# Mutations in a nanobody designed against a Legionella molecular chaperone

The target was a molecular chaperone from Legionella.

Target sequence: MGNKQVITGLLVDENHTVSFIEVCEKYDISEELLQGMLEQGLFSHPPKDVKNLQIDYAMVRRIQSAKRLQQDLGVNIPGVVLVLELLEELEQLRSELSILQRHMEMPE

Starting nanobody, numbered sequentially rather than by an antibody scheme: QVQLVESGGGLVQAGGSLRLSCAASGFTLSLSKPYWYRQAPGKEREWVAAINRVGNRAEYADSVKGRFTISRDNAKNTVYLQMNSLKPEDTAVYYCYVVSSGKYWGQGTQVTVSA

Folding the sequences together gives this model.
């Protein structure tokens, strides 16, 4: 009866999301930190029902980065969200600059 | 002493445009995340738009995408909502909401869109 499934290194997981509680348990994120970041605008807008919130993998990565900022640098929760926004802006600008540089023909 | 004051509301015909302003005083808007919400009579307040603290990424409710634009002018300590192609269902009181060290709501400005 029980069959094995190939899960290592090639997870073809479509739209896997995790709940608020699963994020806290699985990734060792305090409820206070996660709740505080949600209130500070980590999502587009504050969720109406945190218990039913579905968190995708990209957001989990952001939350893990937030945990490191808080624990390693002692950044308060509003500051954590600001830093994440600044880092994402930097990445966007670097990507846009790279595109422009390819269009502008680089002499030797 | 923290205050948010909305302005720019009024009566407009369907297809028209309005620009809402939300002037902040008592704190600096540049490190804050502003939102627009709206509330039609007998309905719950609903999110309309948000712009991040940096000011380079704006997000919108599906019902207003392509018609509304949120922006900010940090030098004037003001956030804006440009509303184009207005529809009667956009009729509501529009509220500015800002998250900074605290959470602040404006008093609201009425927008009425007639057929």

All structures and binding outcomes described here were computed, and none was measured.

## Lys33 to Asn

Mutating nanobody Lys33 to Asn, in CDR1, was predicted to weaken binding. The lysine had hydrogen-bonded to the backbone of target Gly41 and Phe43, whereas the asparagine could not be placed reliably. Its shorter side chain may not have reached that loop.

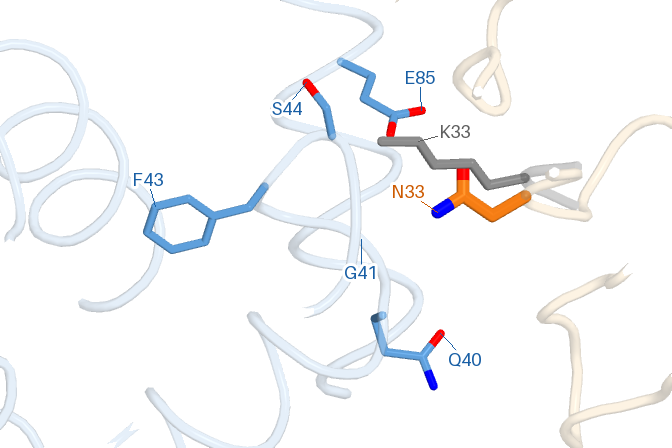
Lys33 to Asn near target Gly41 and Phe43, with the old side chain in gray, the new one in orange and target residues in blue. Throughout, dashed lines are the polar contacts of just the one model drawn; the description keeps to bonds found in a majority of the models.

## Ser100 to Gly

Changing Ser100 to Gly, in CDR3, was predicted to strengthen binding. Serine had only grazed target Gln40, but glycine formed a hydrogen bond to it through its own backbone. Glycine's conformational freedom probably let the loop adopt a suitable shape. This mutant became the reference.

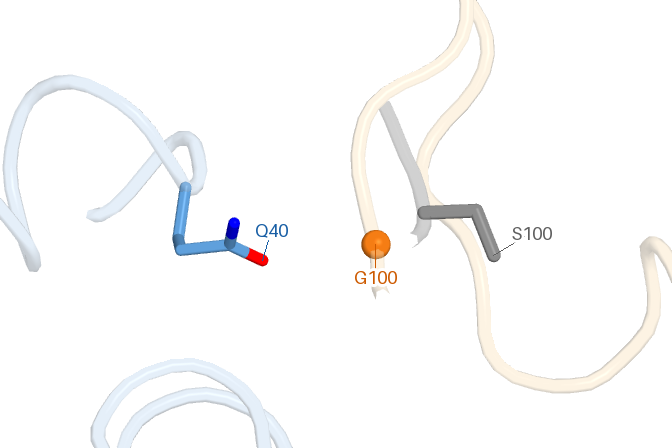
Ser100 to Gly beside target Gln40.

## Arg53 to Thr

Predicted affinity was much lower with Arg53 to Thr, in CDR2. The arginine had spanned two target helices, hydrogen-bonding to the side chain and backbone of Gln40, packing against Leu82 and Glu85, and forming a salt bridge with Glu85. Threonine retained the Leu82 contact and hydrogen-bonded to Glu85, but lost the salt bridge and seemed too short to reach Gln40.

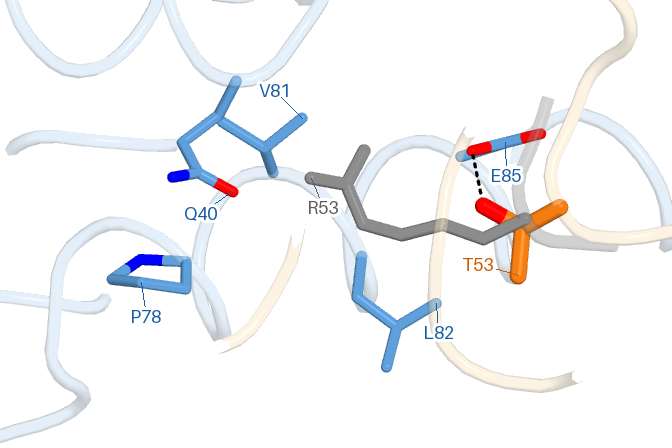
Arg53 to Thr among target Gln40, Leu82 and Glu85.

## Arg53 to Ile

Arg53 to Ile was predicted to diminish binding. Isoleucine preserved the packing against target Leu82 and Glu85, along with the bond from the nanobody backbone to Glu85. Nonpolar contact apparently could not replace the Gln40 hydrogen bonds and the salt bridge.

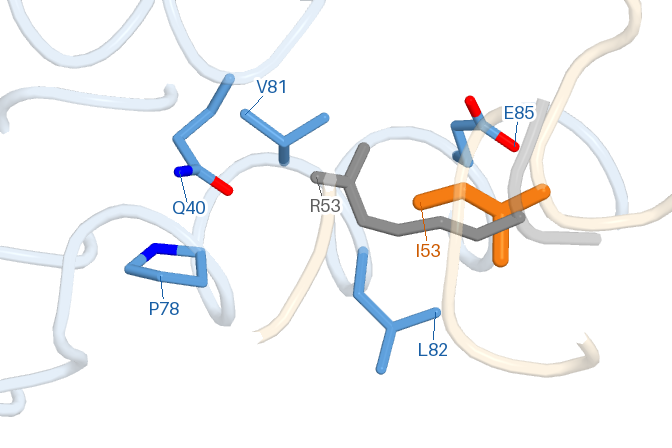
Arg53 to Ile among target Gln40, Leu82 and Glu85.

## Gly100 to Ala

The Gly100 to Ala mutant had a far lower predicted affinity. The backbone hydrogen bond to target Gln40 gave way to a marginal contact, and nanobody Val54 no longer packed against target Glu89. Even a methyl group may have restricted the loop enough to disfavor that bond.

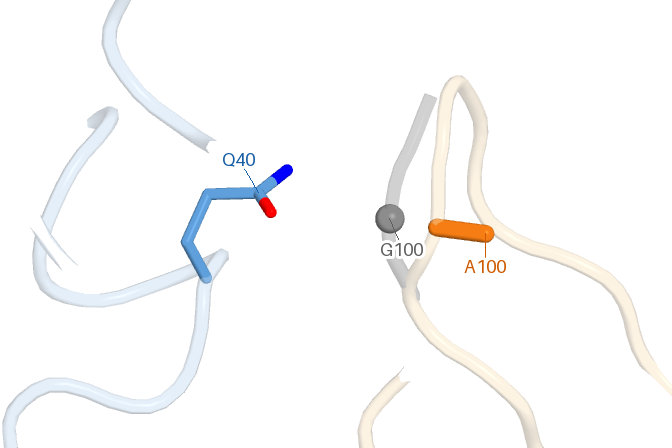
Gly100 to Ala beside target Gln40.

## Gly100 to Asn

Gly100 to Asn left predicted binding essentially unchanged. The backbone bond to target Gln40 survived, although nanobody Arg57 came near the similarly charged target Arg62. Asparagine readily adopts backbone conformations otherwise typical of glycine, suggesting that loop geometry mattered more than small size. The reference kept Gly100.

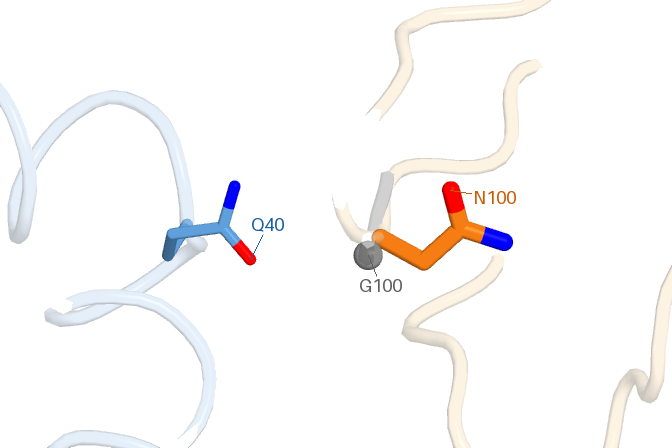
Gly100 to Asn beside target Gln40.

## Gly100 to Tyr

Mutating Gly100 to Tyr was predicted to weaken binding sharply. Tyrosine only brushed target Gln40 and Pro78, and the backbone hydrogen bond disappeared, as did the packing of nanobody Val54 against target Glu85. The ring thus offered little in exchange for the lost bond.

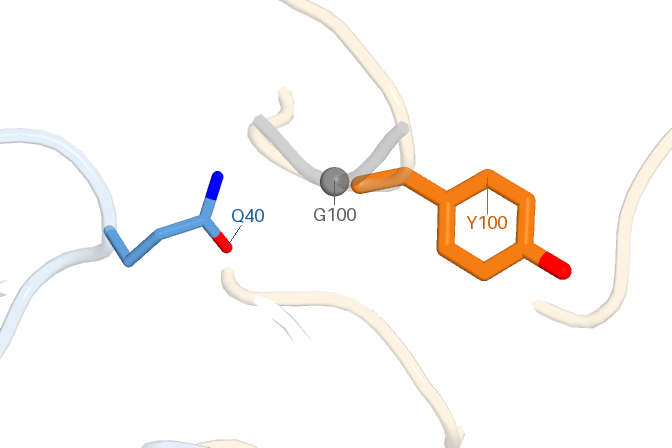
Gly100 to Tyr beside target Gln40.

## Arg53 to Lys

With Arg53 to Lys, predicted affinity was about the same. Lysine still hydrogen-bonded to target Gln40 and packed against Gln40, Val81, Leu82 and Glu85. The added packing may have offset the loss of the salt bridge, the bond to the Gln40 backbone, and the contact between nanobody Val54 and target Glu89. Arg53 was retained.

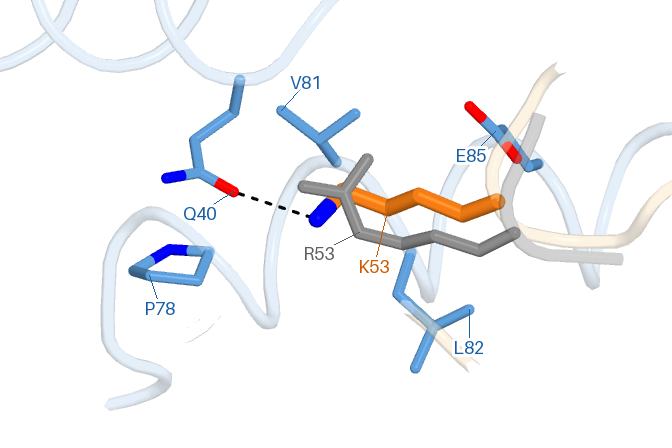
Arg53 to Lys among target Gln40, Val81, Leu82 and Glu85.

## Asn52 to Arg

Asn52 to Arg, in CDR2, was predicted to boost binding. Asparagine had scarcely reached target Glu85, whereas arginine packed against it and formed a salt bridge with Glu88. A long, positive side chain suited this acidic helix, apparently enough to outweigh its proximity to the positive target Arg62. This mutant, also carrying Gly100, became the reference.

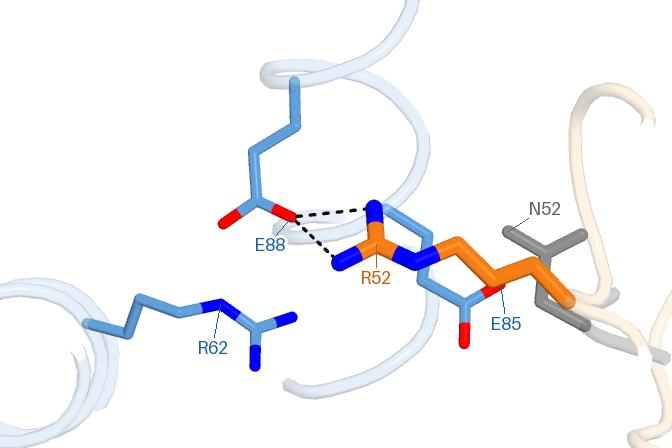
Asn52 to Arg near target Arg62, Glu85 and Glu88.

## Tyr35 to Gly

Predicted affinity fell steeply with Tyr35 to Gly, in CDR1. The tyrosine had packed against target His45 and Pro46 in the starting design, but in the reference it only skimmed Gln40, Gly41 and Ser44. Glycine made no stable contact. Nanobody Lys33 gained a bond to the target Ser44 backbone but lost its packing on Gly41, and nanobody Val54 lost its packing and backbone bond with target Glu85. The ring may therefore have supported the surrounding binding surface.

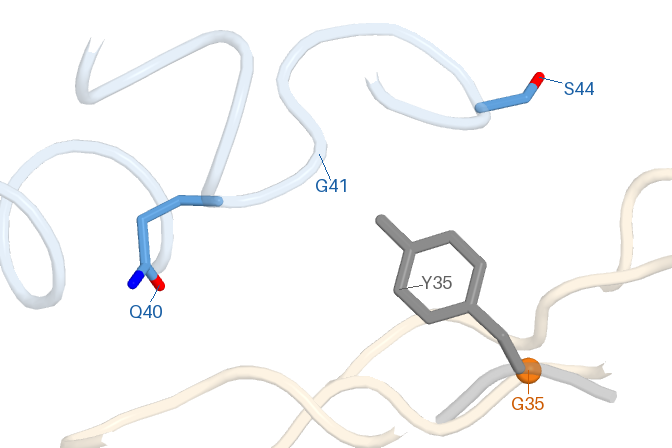
Tyr35 to Gly near target Gln40, Gly41 and Ser44.

## Arg52 to Gln

Arg52 to Gln was predicted to weaken binding. The neutral glutamine removed the like-charge pairing with target Arg62 but made only faint contact with Glu85 and Glu88. Nanobody Arg57 took over the salt bridge to target Glu88, while nanobody Val54 disengaged from target Glu85. Charge from a neighbor apparently could not make up for the lost contacts.

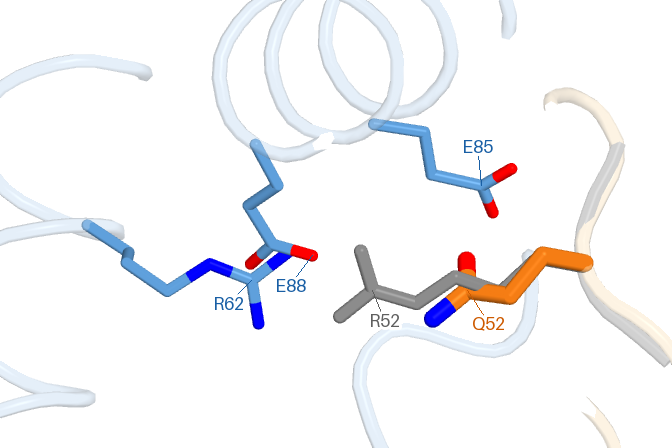
Arg52 to Gln near target Arg62, Glu85 and Glu88.

## Arg53 to His

The Arg53 to His mutation was predicted to diminish binding greatly. Histidine packed against target Leu82 and Glu85 and hydrogen-bonded to Glu85, but lacked the salt bridge and the Gln40 bonds. Neighboring nanobody Val54 also lost its contacts with target Glu85 and Glu89. As with threonine and isoleucine, insufficient reach was a likely cause.

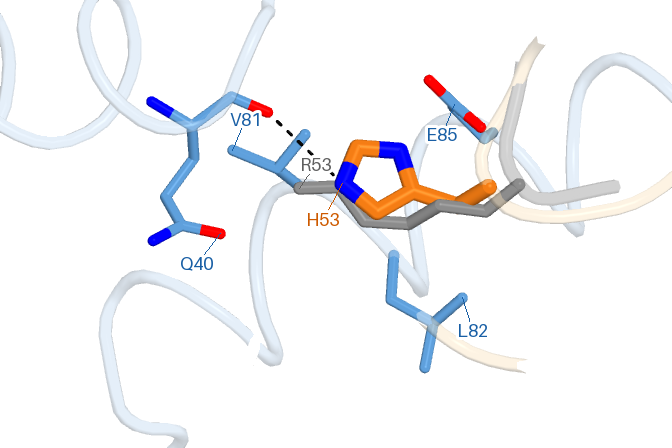
Arg53 to His among target Gln40, Leu82 and Glu85.

## Arg53 to Lys alongside Arg52

When Arg53 to Lys was repeated in the reference containing Arg52, predicted affinity was lower. Lysine made the same contacts as before, again lacking the salt bridge to target Glu85 and the bond to the Gln40 backbone. Nanobody Arg52 picked up a salt bridge to Glu85. The contacts did not clearly explain why a previously neutral mutation was now unfavorable.

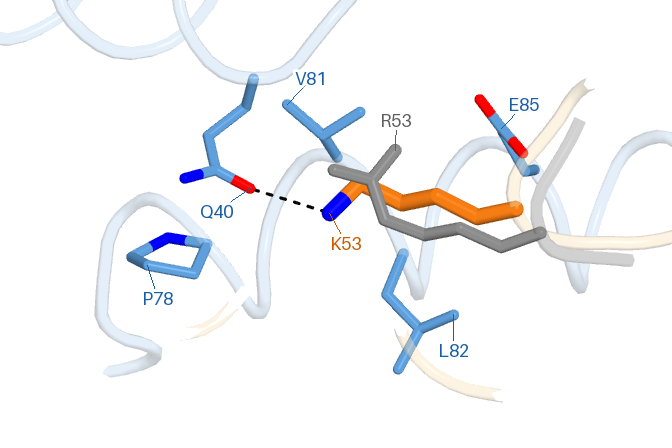
Arg53 to Lys among target Gln40, Val81, Leu82 and Glu85.

## Lys33 to Leu

Lys33 to Leu was predicted to weaken binding severely. Leucine cannot donate side-chain hydrogen bonds to the backbone of target Gly41 and Phe43, and it lay only loosely against Gln40 and Gly41. Nanobody Arg52 and Val54 each lost an interaction with target Glu85, and nanobody Lys103 stopped packing against target Glu39. Together with the asparagine result, this suggested that a long hydrogen-bond donor anchored the interface here.

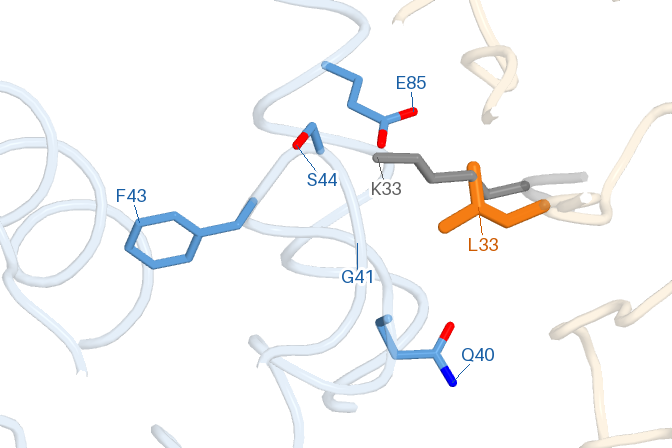
Lys33 to Leu near target Gln40, Gly41 and Phe43.

## Gly100 to Ser

Reverting Gly100 to Ser was predicted to diminish binding. The backbone bond to target Gln40 was lost, as was the packing of nanobody Lys103 against target Glu39. Across all residues tried at position 100, only those that formed this bond maintained predicted affinity.

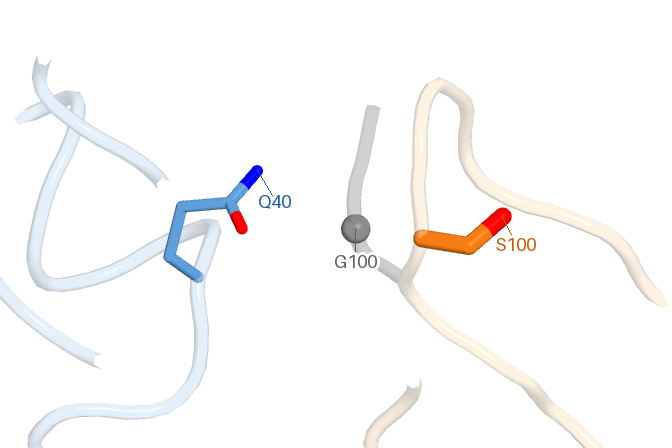
Gly100 to Ser beside target Gln40.

## Leu31 to Phe

Leu31 to Phe, in CDR1, made no appreciable difference to predicted affinity. Both side chains made only glancing contact with target Leu82, although nanobody Arg53 gained packing against target Val81. The position was probably too peripheral for a larger hydrophobic group to help, and Leu31 was kept.

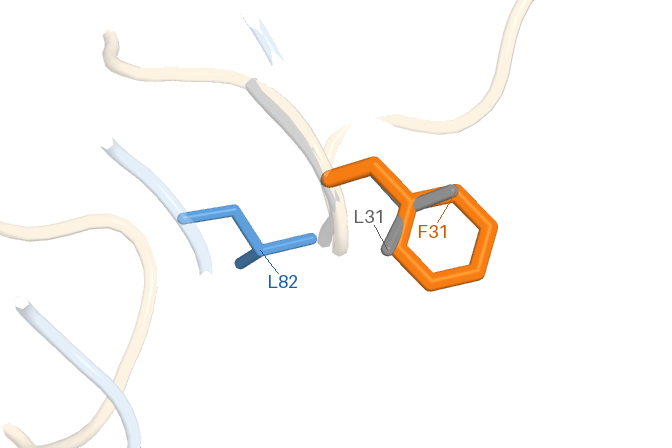
Leu31 to Phe near target Leu82.

## Arg57 to Val

Predicted binding held steady with Arg57 to Val, in CDR2. The arginine had made only a fringe contact with target Gln92, and valine had no persistent partner. Positive charge thus seemed dispensable where it formed no salt bridge. The mutation was not carried forward.

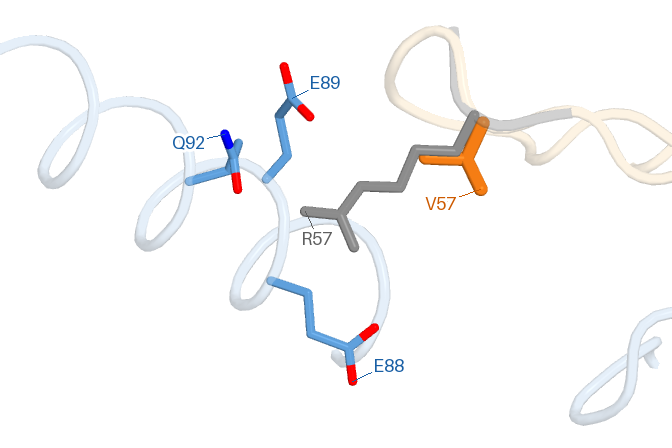
Arg57 to Val near target Glu88, Glu89 and Gln92.

## Tyr35 to Phe

The Tyr35 to Phe mutant had about the same predicted affinity as the reference. Phenylalanine packed against target Ser44, which tyrosine had only skimmed. Nanobody Lys33 traded its bond to the target Phe43 backbone for a hydrogen bond and packing with Ser44. Nanobody Leu31 gained packing on target Leu82, while nanobody Val54 lost packing on target Glu85. Set against the glycine result, this suggested that the ring mattered more than its hydroxyl. Tyr35 was retained.

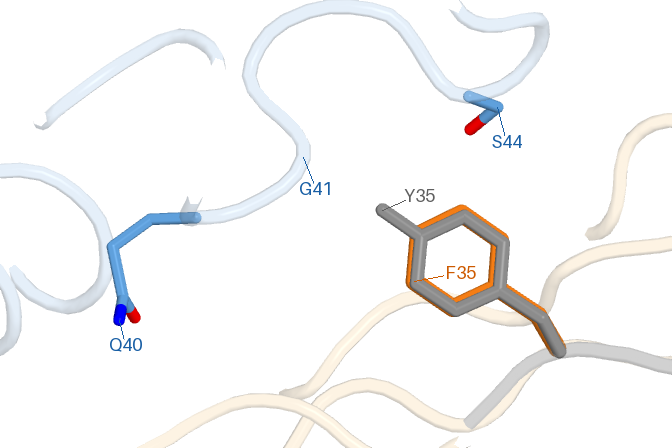
Tyr35 to Phe near target Gln40, Gly41 and Ser44.

## Final design

The best design combined Ser100 to Gly with Asn52 to Arg. Its predicted affinity was much higher than that of the starting nanobody, although its interface was modelled with only moderate confidence.

Final sequence: QVQLVESGGGLVQAGGSLRLSCAASGFTLSLSKPYWYRQAPGKEREWVAAIRRVGNRAEYADSVKGRFTISRDNAKNTVYLQMNSLKPEDTAVYYCYVVGSGKYWGQGTQVTVSA

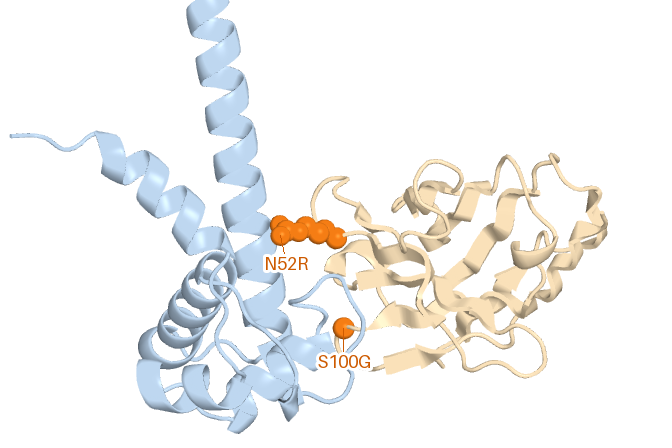
The final complex, with the target in pale blue, the nanobody in pale orange and the side chains that differ from the start as orange spheres.

## What the predictions favor

On the target's acidic helix, the predictions favored long, positive side chains that reached specific partners: nanobody Arg52 for target Glu88, and nanobody Arg53 for target Glu85 and, on the other helix, Gln40. Around target Gly41 and Phe43, they favored nanobody Lys33 as a hydrogen-bond donor, with an aromatic ring at position 35. Position 100 called for a backbone able to bond to target Gln40, which glycine or asparagine provided.

The remaining contacts came from positions that were not mutated. Nanobody Trp47 packed against target Ser44 and His45, Val54 against Glu85, Leu86 and Glu89, Glu59 against Ser44, and Val99 against Gln40. Nanobody Lys103 formed a salt bridge with target Glu39.

The predictions argued against shorter or uncharged residues at nanobody positions 33, 52 and 53, against glycine at 35, and against alanine, serine or tyrosine at 100. Lysine was an unreliable substitute for Arg53, while the mutations tried at peripheral positions 31 and 57 made little difference.